The target is a hemerythrin from Roseospira, possibly a single domain of the full protein, and the starting design is an 86-residue helical minibinder.

Target sequence: MALIEWKERMSVGVEALDNDHRKLIGLLNQLHDVMRSERSDETPSQIVRELVKYTEYHFDCEERLMRLSRYPDYEAHVRIHRDLKRRLVSFEQKLLSVPESEALILPLFDFLSDWLMRHILREDMKYRPYLTRATPTASAPTTDTPAKDTPAKDTKDTTAPPPTAPSTSP

Starting design: QVDDDIKRKIATWARFLALFPPDAPTFDPGASPRLAELSDRLIAAGKSSDDDEFARRSAAILAELNEEEAEALYEFFHDEMDKQFQ

The predicted pose of the binder on its target:
């Protein structure tokens, strides 16, 4: 049974980012299972190292998409990412220094999972309206094109940048 | 009414903070004498070497919480755990 279950309310509306979040959740669940079992061919430290590496990859993808969509709190979000990456490294070091007692290791896992899930459920949801706008990506390069949009059906963006080179990152 | 996941995290973090750092944290009694008392009781329970005693004592304390109190203790212990990684 998975400790953290993916639910549709966790979706940020971008399939590539949702897949990354599912992978992070999967690594958290795997870490929990390894801490309860001695039969795994992976140690808790190995899985935390995978979490650190995958988090860096994921944050780079997120930051790229937030920049291309001109998410207004982009710089604040990048600072949160930097802080979370630092804390993950510190968590990995702390995990190695704690005695192999479940009474001490399980609280550390609970704290790590709380960090990551809080970020996904709170901070990542804030960019959802900007990354899921129905505005065609090509409309940004023609900023002098007159308004073709009569009703405000989607979040209007008056300063959208042209998202050319990596606009369809998988 | 208080989510079981929140209660579990409060208990496990209180136990970690009772056992691992050299000084256990203290909730400011000036902010809330009741929350300071509940926090101190959780820390004291966390120092128990007996897992069953900790489980019984922490469950009793957590059962006293309303949503506001649980949220306040959750944030307090979360912040104290966070200090361990600075």
């Amino acid at each position: 049974m998975a400790l953290i279950e993916w639910k549709e309310r966790m979706s940020v509306g971008v399939e590539a980012l949702d897949n990354d979040h599912r992978k992070l959740i999967g690594l958290l669940n795997q870490l929990h299972d390894v801490m309860r079992s001695e039969r795994s061919d992976e140690t808790p430290s190995q899985i935390v190292r995978e979490l650190v590496k995958y988090t860096e990859y994921h944050f780079d993808c997120e930051e790229r998409l937030m920049r291309l969509s001109r998410y207004p709190d982009y710089e604040a979000h990048v600072r949160i990412h930097r802080d979370l990456k630092r804390r993950l490294v510190s968590f990995e070091q702390k995990l190695l220094s704690v005695p192999e007692s479940e009474a001490l290791i399980l609280p550390l896992f609970d704290f790590l999972s709380d960090w990551l899930m809080r970020h996904i459920l709170r901070e990542d949801m804030k960019y959802r309206p900007y990354l899921t706008r129905a505005t065609p990506t090509a409309s940004a390069p023609t900023t002098d094109t007159p308004a073709k949009d009569t009703p405000a059906k989607d979040t209007k963006d008056t300063t959208a940048p042209p998202p050319t080179a990596p606009s369809t990152s998988p | 009414q208080v989510d079981d996941d929140i209660k579990r995290k409060i208990a496990t973090w209180a136990r970690f903070l009772a056992l691992f750092p050299p000084d256990a944290p203290t909730f400011d009694p000036g902010a809330s004498p009741r929350l300071a008392e509940l926090s101190d009781r959780l820390i004291a329970a966390g120092k128990s070497s007996d897992d069953d005693e900790f489980a019984r004592r922490s469950a009793a304390i957590l059962a006293e919480l309303n949503e506001e109190e649980a949220e306040a203790l959750y944030e307090f212990f979360h912040d104290e755990m966070d200090k361990q990684f600075q």

Every structure and binding outcome here comes from computation, with nothing measured.

The binder lays its first and fourth helices against a mostly helical face of the target. From helix 1, Trp13, Phe16 and Leu19 cover a hydrophobic stretch formed by the target's Leu104, Pro107, Leu108 and Phe111, while Arg8 and Lys9 pair with its Asp110 and Asp114. From helix 4, His78, Met81, Asp82 and Phe85 gather around the target's Phe111. This design is the first template, and any variant that improves on the template replaces it. Mutated residues always belong to the binder, and the partners they touch belong to the target.

The first variant is Phe16→Ile/Tyr74→Trp. Phe16 lies across Leu104, Pro107 and Leu108, and Tyr74 hydrogen-bonds to Asp114. In terms of predicted binding, this is a large step backward. The variant finds no reliable placement on the target, so its contacts cannot be read. Isoleucine may cover less of the patch than a flat ring does, and tryptophan lacks tyrosine's hydroxyl.

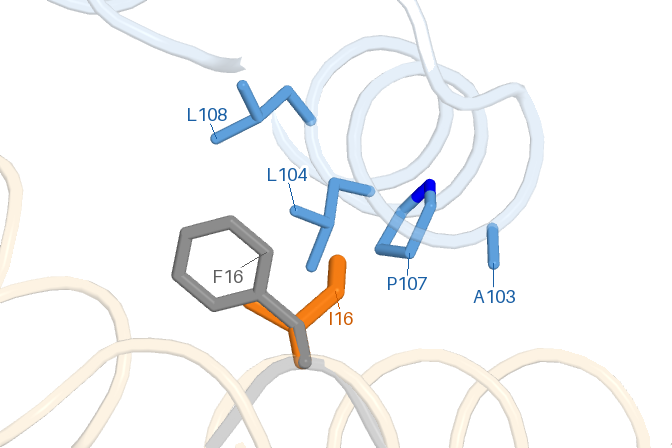
Phe16→Ile, overlaid on the template's pose near Leu104, Pro107 and Leu108, with the old side chain gray, the new one orange and target residues blue. Each close-up shows one of several predicted models, with close polar atoms joined by dashes; the description keeps to bonds found in a majority of the models.

Next comes Phe20→Glu/Ala31→Ile. Phe20 rests against Lys94 and Val98, while Ala31 sits in a loop with no lasting target contact. Here the prediction is that binding goes up. Glu20 forms a salt bridge with Lys94, and the binder's Gln84 gains a hydrogen bond to the same lysine. Ile31 stays off the interface, so charge pairing is the likelier explanation, although the mutations are not tested apart. This variant becomes the template.

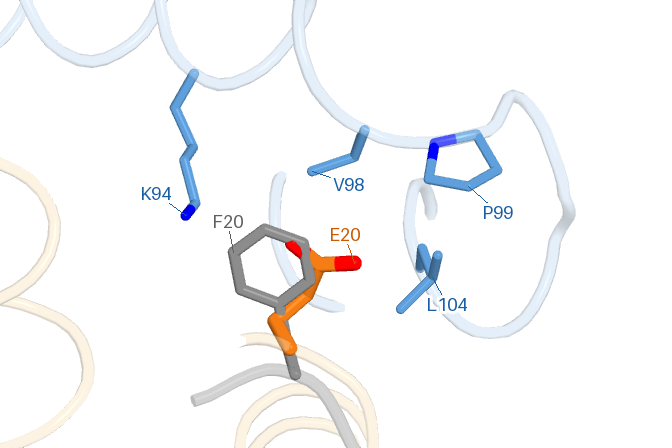
Phe20→Glu beside the target's Lys94, Val98 and Leu104.

Asp82→Asn/Phe85→Leu changes helix 4. Asp82 forms a salt bridge with Arg87 and touches Phe111. Phe85 nestles among Ser90, Phe91, Lys94, Leu108, Phe111 and Trp115, with a backbone hydrogen bond to Ser90. The modelled interaction is greatly weakened. Asn82 offers Arg87 only a neutral hydrogen bond, and Leu85 keeps the backbone bond but no longer packs against Ser90 or Leu108. Lost charge and a less well filled pocket may both contribute.

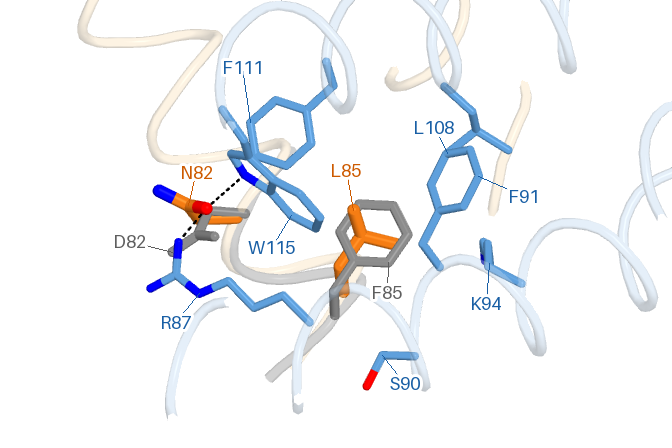
Asp82→Asn/Phe85→Leu with the target's Arg87, Ser90, Phe91, Leu108 and Phe111.

Leu19→Tyr/Asp82→Asn pairs the same mutation at the Arg87 salt bridge with one at Leu19, which leans on Leu104. This sequence is predicted to bind more loosely. Tyr19 reaches only the same leucine, Asn82 hydrogen-bonds to Arg87, and the binder's Gln84 loses its bond to Lys94. Since both Asn82 variants fall back, a hydrogen bond seems a poor substitute for the charge pair.

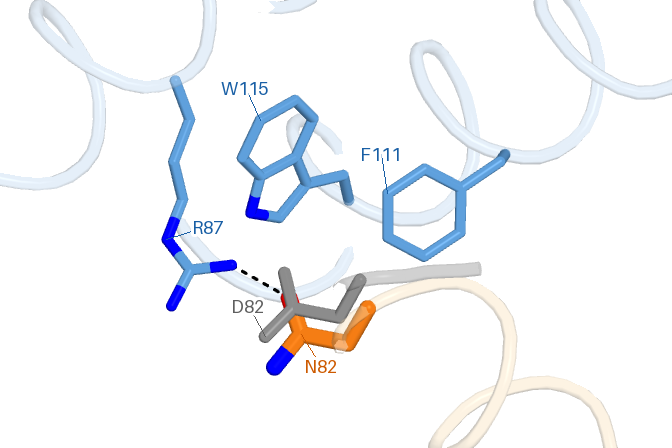
Asp82→Asn near the target's Arg87, Phe111 and Trp115.

Glu20→Leu/Gln84→Phe replaces the polar partners of Lys94, one salt-bridged and the other hydrogen-bonded. Set against the template, the variant is a weaker binder in the model. Leu20 only grazes Val98 and Leu104, and Phe84 lies along the lysine. Nonpolar contact apparently does not make up for leaving the lysine's charged tip without these partners.

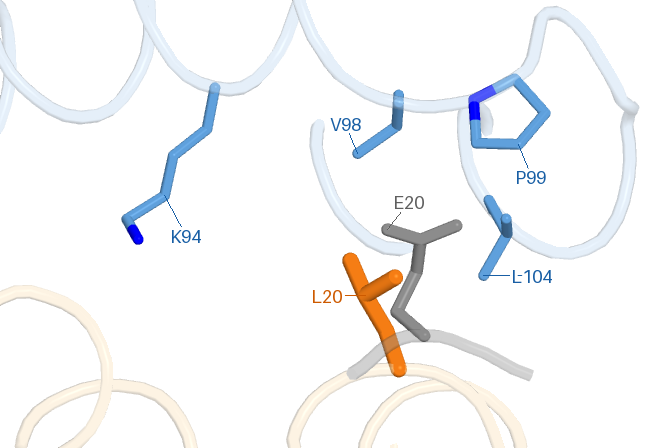
Glu20→Leu among the target's Lys94, Val98 and Leu104.

In His78→Leu/Phe85→Gln, the outgoing histidine touches Phe111 and hydrogen-bonds to Asp114, and the phenylalanine fills the pocket lined by Phe91, Phe111 and Trp115. With these mutations, binding is expected to be severely compromised. No dependable complex emerges. Leucine cannot make the histidine's hydrogen bond, and glutamine would bring a polar amide into largely aromatic surroundings.

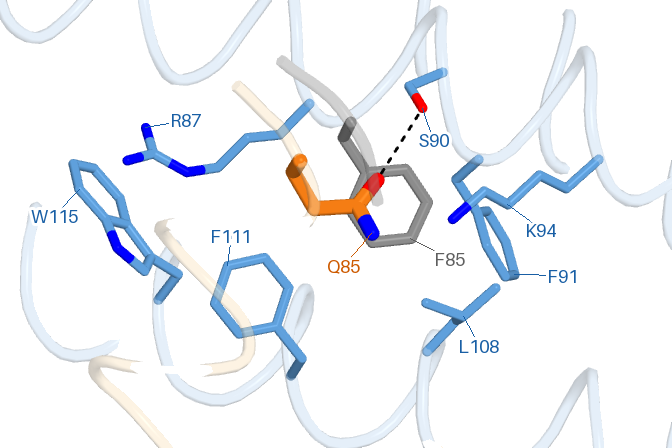
Phe85→Gln with the target's Phe91, Lys94, Phe111 and Trp115.

Arg8→Lys/Phe16→Leu returns to helix 1. Arg8 pairs with Asp110, and in this template Phe16 spans Lys94, Val98, Leu104, Pro107 and Leu108. For predicted binding, the change is a major setback, and the binder's position becomes uncertain. Lysine keeps the positive charge, so suspicion falls on the lost ring at position 16, though arginine's longer reach could also matter.

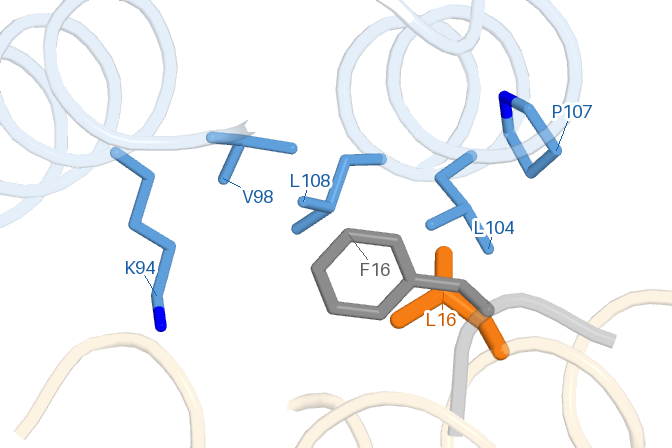
Phe16→Leu beside the target's Lys94, Val98, Leu104, Pro107 and Leu108.

Trp13→Phe/Leu19→Gln alters the same helix. Trp13 hydrogen-bonds to the backbone of Pro107 and lies against Pro107, Asp110, Phe111 and Asp114, while Leu19 touches Leu104. The computed call is that binding goes down. Phe13 retains only Asp110 and Phe111, Gln19 hardly reaches Leu104, and the binder's Gln84 lets go of Lys94. Tryptophan's broad ring and its NH donor probably both help, and phenylalanine reproduces neither.

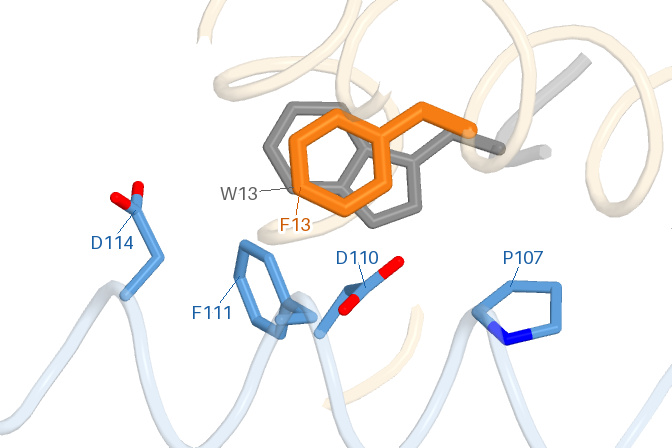
Trp13→Phe against the target's Pro107, Asp110, Phe111 and Asp114.

Trp13→Tyr/Phe85→Leu changes the tryptophan bonded to Pro107 and the phenylalanine seated by Ser90 and Phe91. The predicted interaction is weakened. Tyr13 touches Pro107, Asp110 and Phe111 but misses the backbone hydrogen bond, so a hydroxyl does not seem to stand in for the indole NH. Leu85 loses Ser90 and Phe91. The binder's Met81 picks up Pro107, apparently too little to compensate.

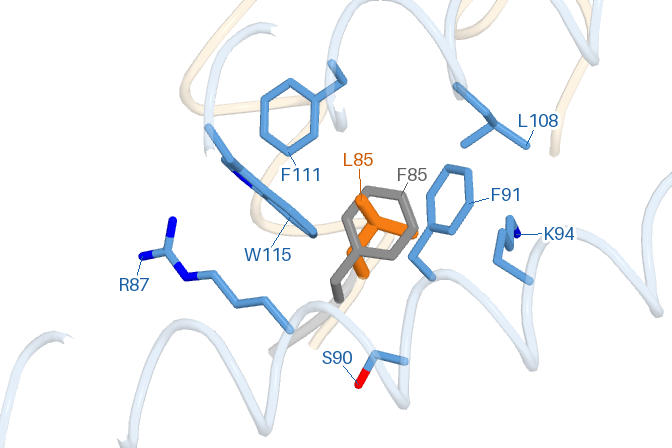
Phe85→Leu with the target's Ser90, Phe91, Lys94, Leu108 and Phe111.

Met81→Leu/Asp82→Val mutates neighbors that both touch Phe111, the aspartate also pairing with Arg87. This sequence is expected to bind far more loosely, and the model cannot settle on a binding mode. Valine removes the negative charge and favors helices only weakly, while branched leucine may fit less easily than flexible methionine.

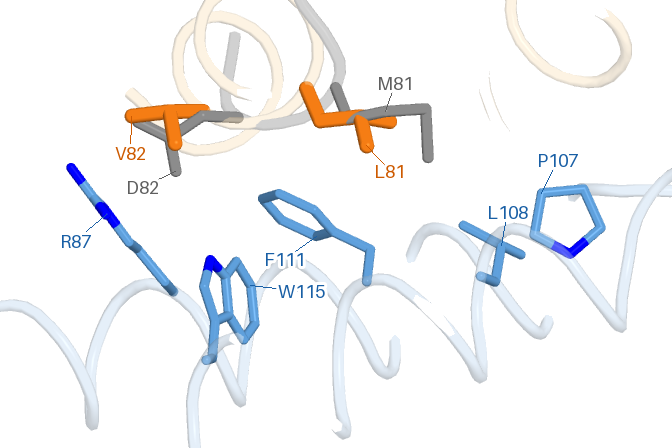
Met81→Leu/Asp82→Val, overlaid on the template's pose near the target's Arg87, Leu108 and Phe111.

Phe16→Tyr/Met81→Tyr changes the ring over Leu104, Pro107 and Leu108, along with the methionine whose only partner is Phe111. Compared with the template, this is a much stronger predicted binder. Tyr81 reaches Phe91, Pro107 and Phe111 and hydrogen-bonds to the backbone of Leu108. Tyr16 keeps a ring against Lys94, Leu104 and Pro107.

Elsewhere, the binder's Thr12 gains contact with Leu106 and its Asp82 lies closer against Arg87, while Leu19 leaves Leu104 and both His78 and Gln84 lose hydrogen bonds. Tyr81 plausibly outweighs these losses by filling hydrophobic space and anchoring its polar tip, though Tyr16 may share the credit. This variant becomes the template.

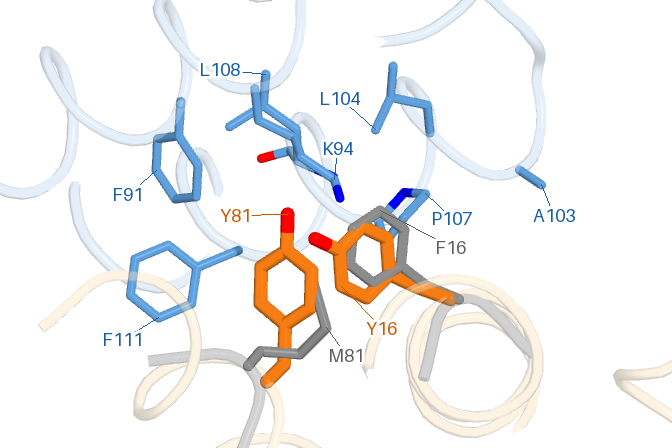
Phe16→Tyr/Met81→Tyr among the target's Phe91, Lys94, Leu104, Pro107, Leu108 and Phe111.

In Lys9→Glu/Tyr16→Lys, the old lysine lies against Asp110, and the tyrosine covers Lys94, Leu104 and Pro107. Binding would probably be badly compromised, as the prediction yields no trustworthy arrangement. Each mutation could bring like charges together, Glu9 near Asp110 and Asp114, and Lys16 near Lys94. Position 16 also loses its ring.

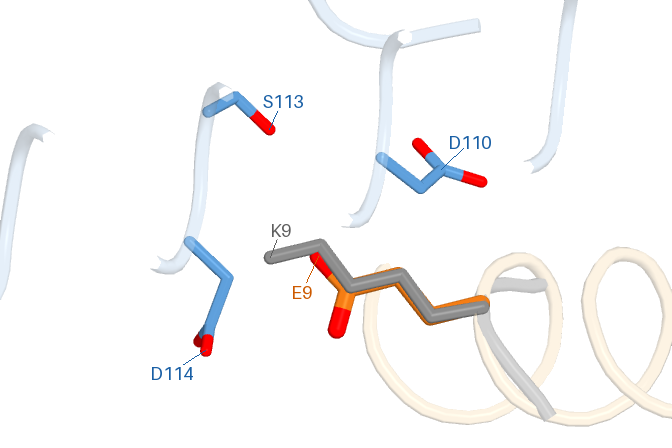
Lys9→Glu, overlaid on the template's pose near the target's Asp110, Ser113 and Asp114.

Lys9→Leu/Gln86→Val changes that lysine beside Asp110 and the terminal glutamine, which only brushes Arg87. Predicted binding falls far behind the template, with no well-defined docking. Because Gln86 contributes so little contact, the likelier cause is the loss of a positive charge beside the acidic patch.

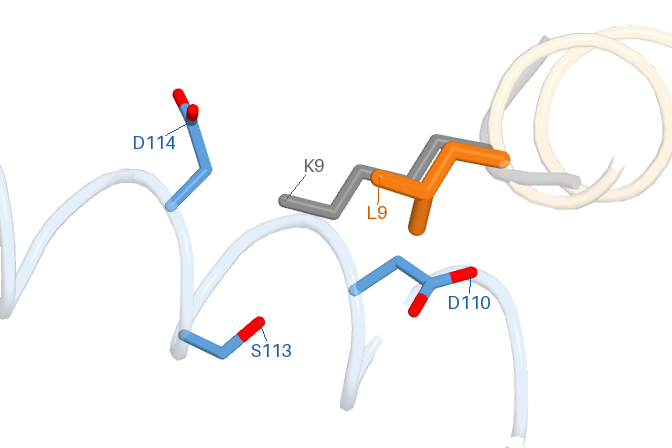
Lys9→Leu, overlaid on the template's pose beside the target's Asp110, Ser113 and Asp114.

Thr12→His/Tyr81→Met mutates a threonine that touches Leu106 and Pro107 and hydrogen-bonds to Asp110, together with the tyrosine bonded to the Leu108 backbone. In the model, binding is down. His12 keeps a hydrogen bond to Asp110 but loses Leu106, and Met81 reaches only Phe111. The binder's Tyr16, Leu19 and Glu20 gain contacts around Leu104 and Leu108, while packing against Lys94 and Arg87 thins. The decline with Tyr16 still present suggests that Tyr81 matters, though His12 clouds the comparison.

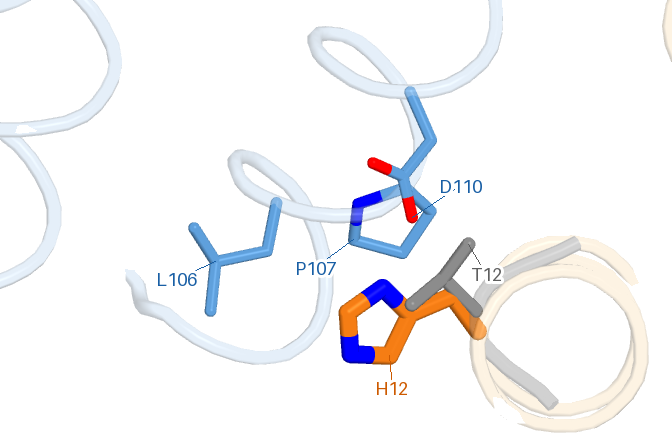
Thr12→His with the target's Leu106, Pro107 and Asp110.

Tyr74→Lys/Tyr81→Met replaces the tyrosine hydrogen-bonded to Asp114 and the one lying among Phe91, Pro107 and Phe111. The computed interaction is sharply weakened. Lys74 makes a salt bridge with Asp114 but also comes close to the positive Arg118, which may cancel the benefit. Met81 again touches only Phe111, and packing against Lys94 and Arg87 recedes despite small gains along helix 1. A new salt bridge has to be judged together with the charges around it.

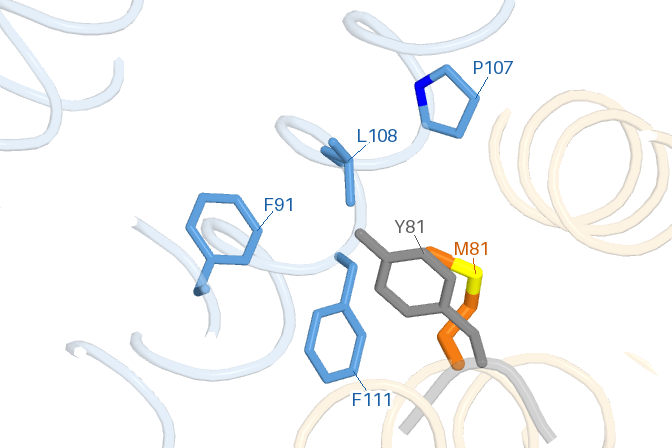
Tyr81→Met beside the target's Phe91, Pro107, Leu108 and Phe111.

Tyr16→Leu/Asp82→Val changes the ring against Lys94, Leu104 and Pro107, and the aspartate that pairs with Arg87 and touches Phe111. This sequence is predicted to bind much more loosely, and no convincing complex forms. The result fits the earlier losses on removing the ring at position 16 or the charge at 82, without separating the two.

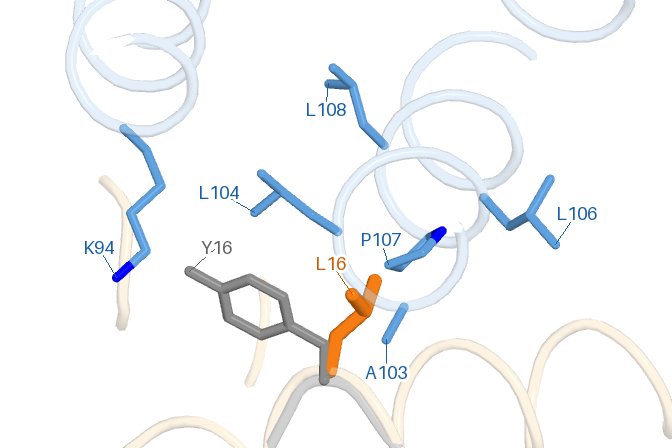
Tyr16→Leu, overlaid on the template's pose near the target's Lys94, Leu104, Pro107 and Leu108.

The best design overall is therefore Phe16→Tyr/Phe20→Glu/Ala31→Ile/Met81→Tyr. It has a confidently modelled interface and is predicted to bind far better than the starting design.

Final design: QVDDDIKRKIATWARYLALEPPDAPTFDPGISPRLAELSDRLIAAGKSSDDDEFARRSAAILAELNEEEAEALYEFFHDEYDKQFQ

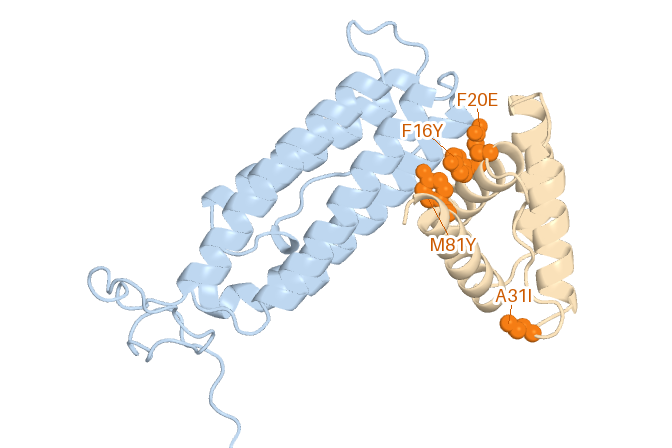
The final complex, with the target pale blue, the binder pale orange and the side chains that differ from the start as orange spheres.

Every variant changes two positions, so the preferences of individual sites are inferred from patterns. The predictions favor large aromatic side chains over the target's hydrophobic center, from Phe91 to Leu104, Pro107, Leu108 and Phe111. On the binder, that means tryptophan at 13, tyrosine or phenylalanine at 16, tyrosine at 81 and phenylalanine at 85. Trp13 and Tyr81 also hydrogen-bond to the target's backbone, combining packing with a polar anchor.

Around this center, the predictions favor complementary charges and hydrogen bonds: the binder's Arg8, Lys9 and Thr12 by Asp110, Tyr74 toward Asp114, Glu20 toward Lys94 and Asp82 toward Arg87. They disfavor shrinking the central rings or making them aliphatic, neutralizing positions 9 or 82, giving Lys94 only nonpolar partners, and placing like charges near Asp110, Lys94 or Arg118.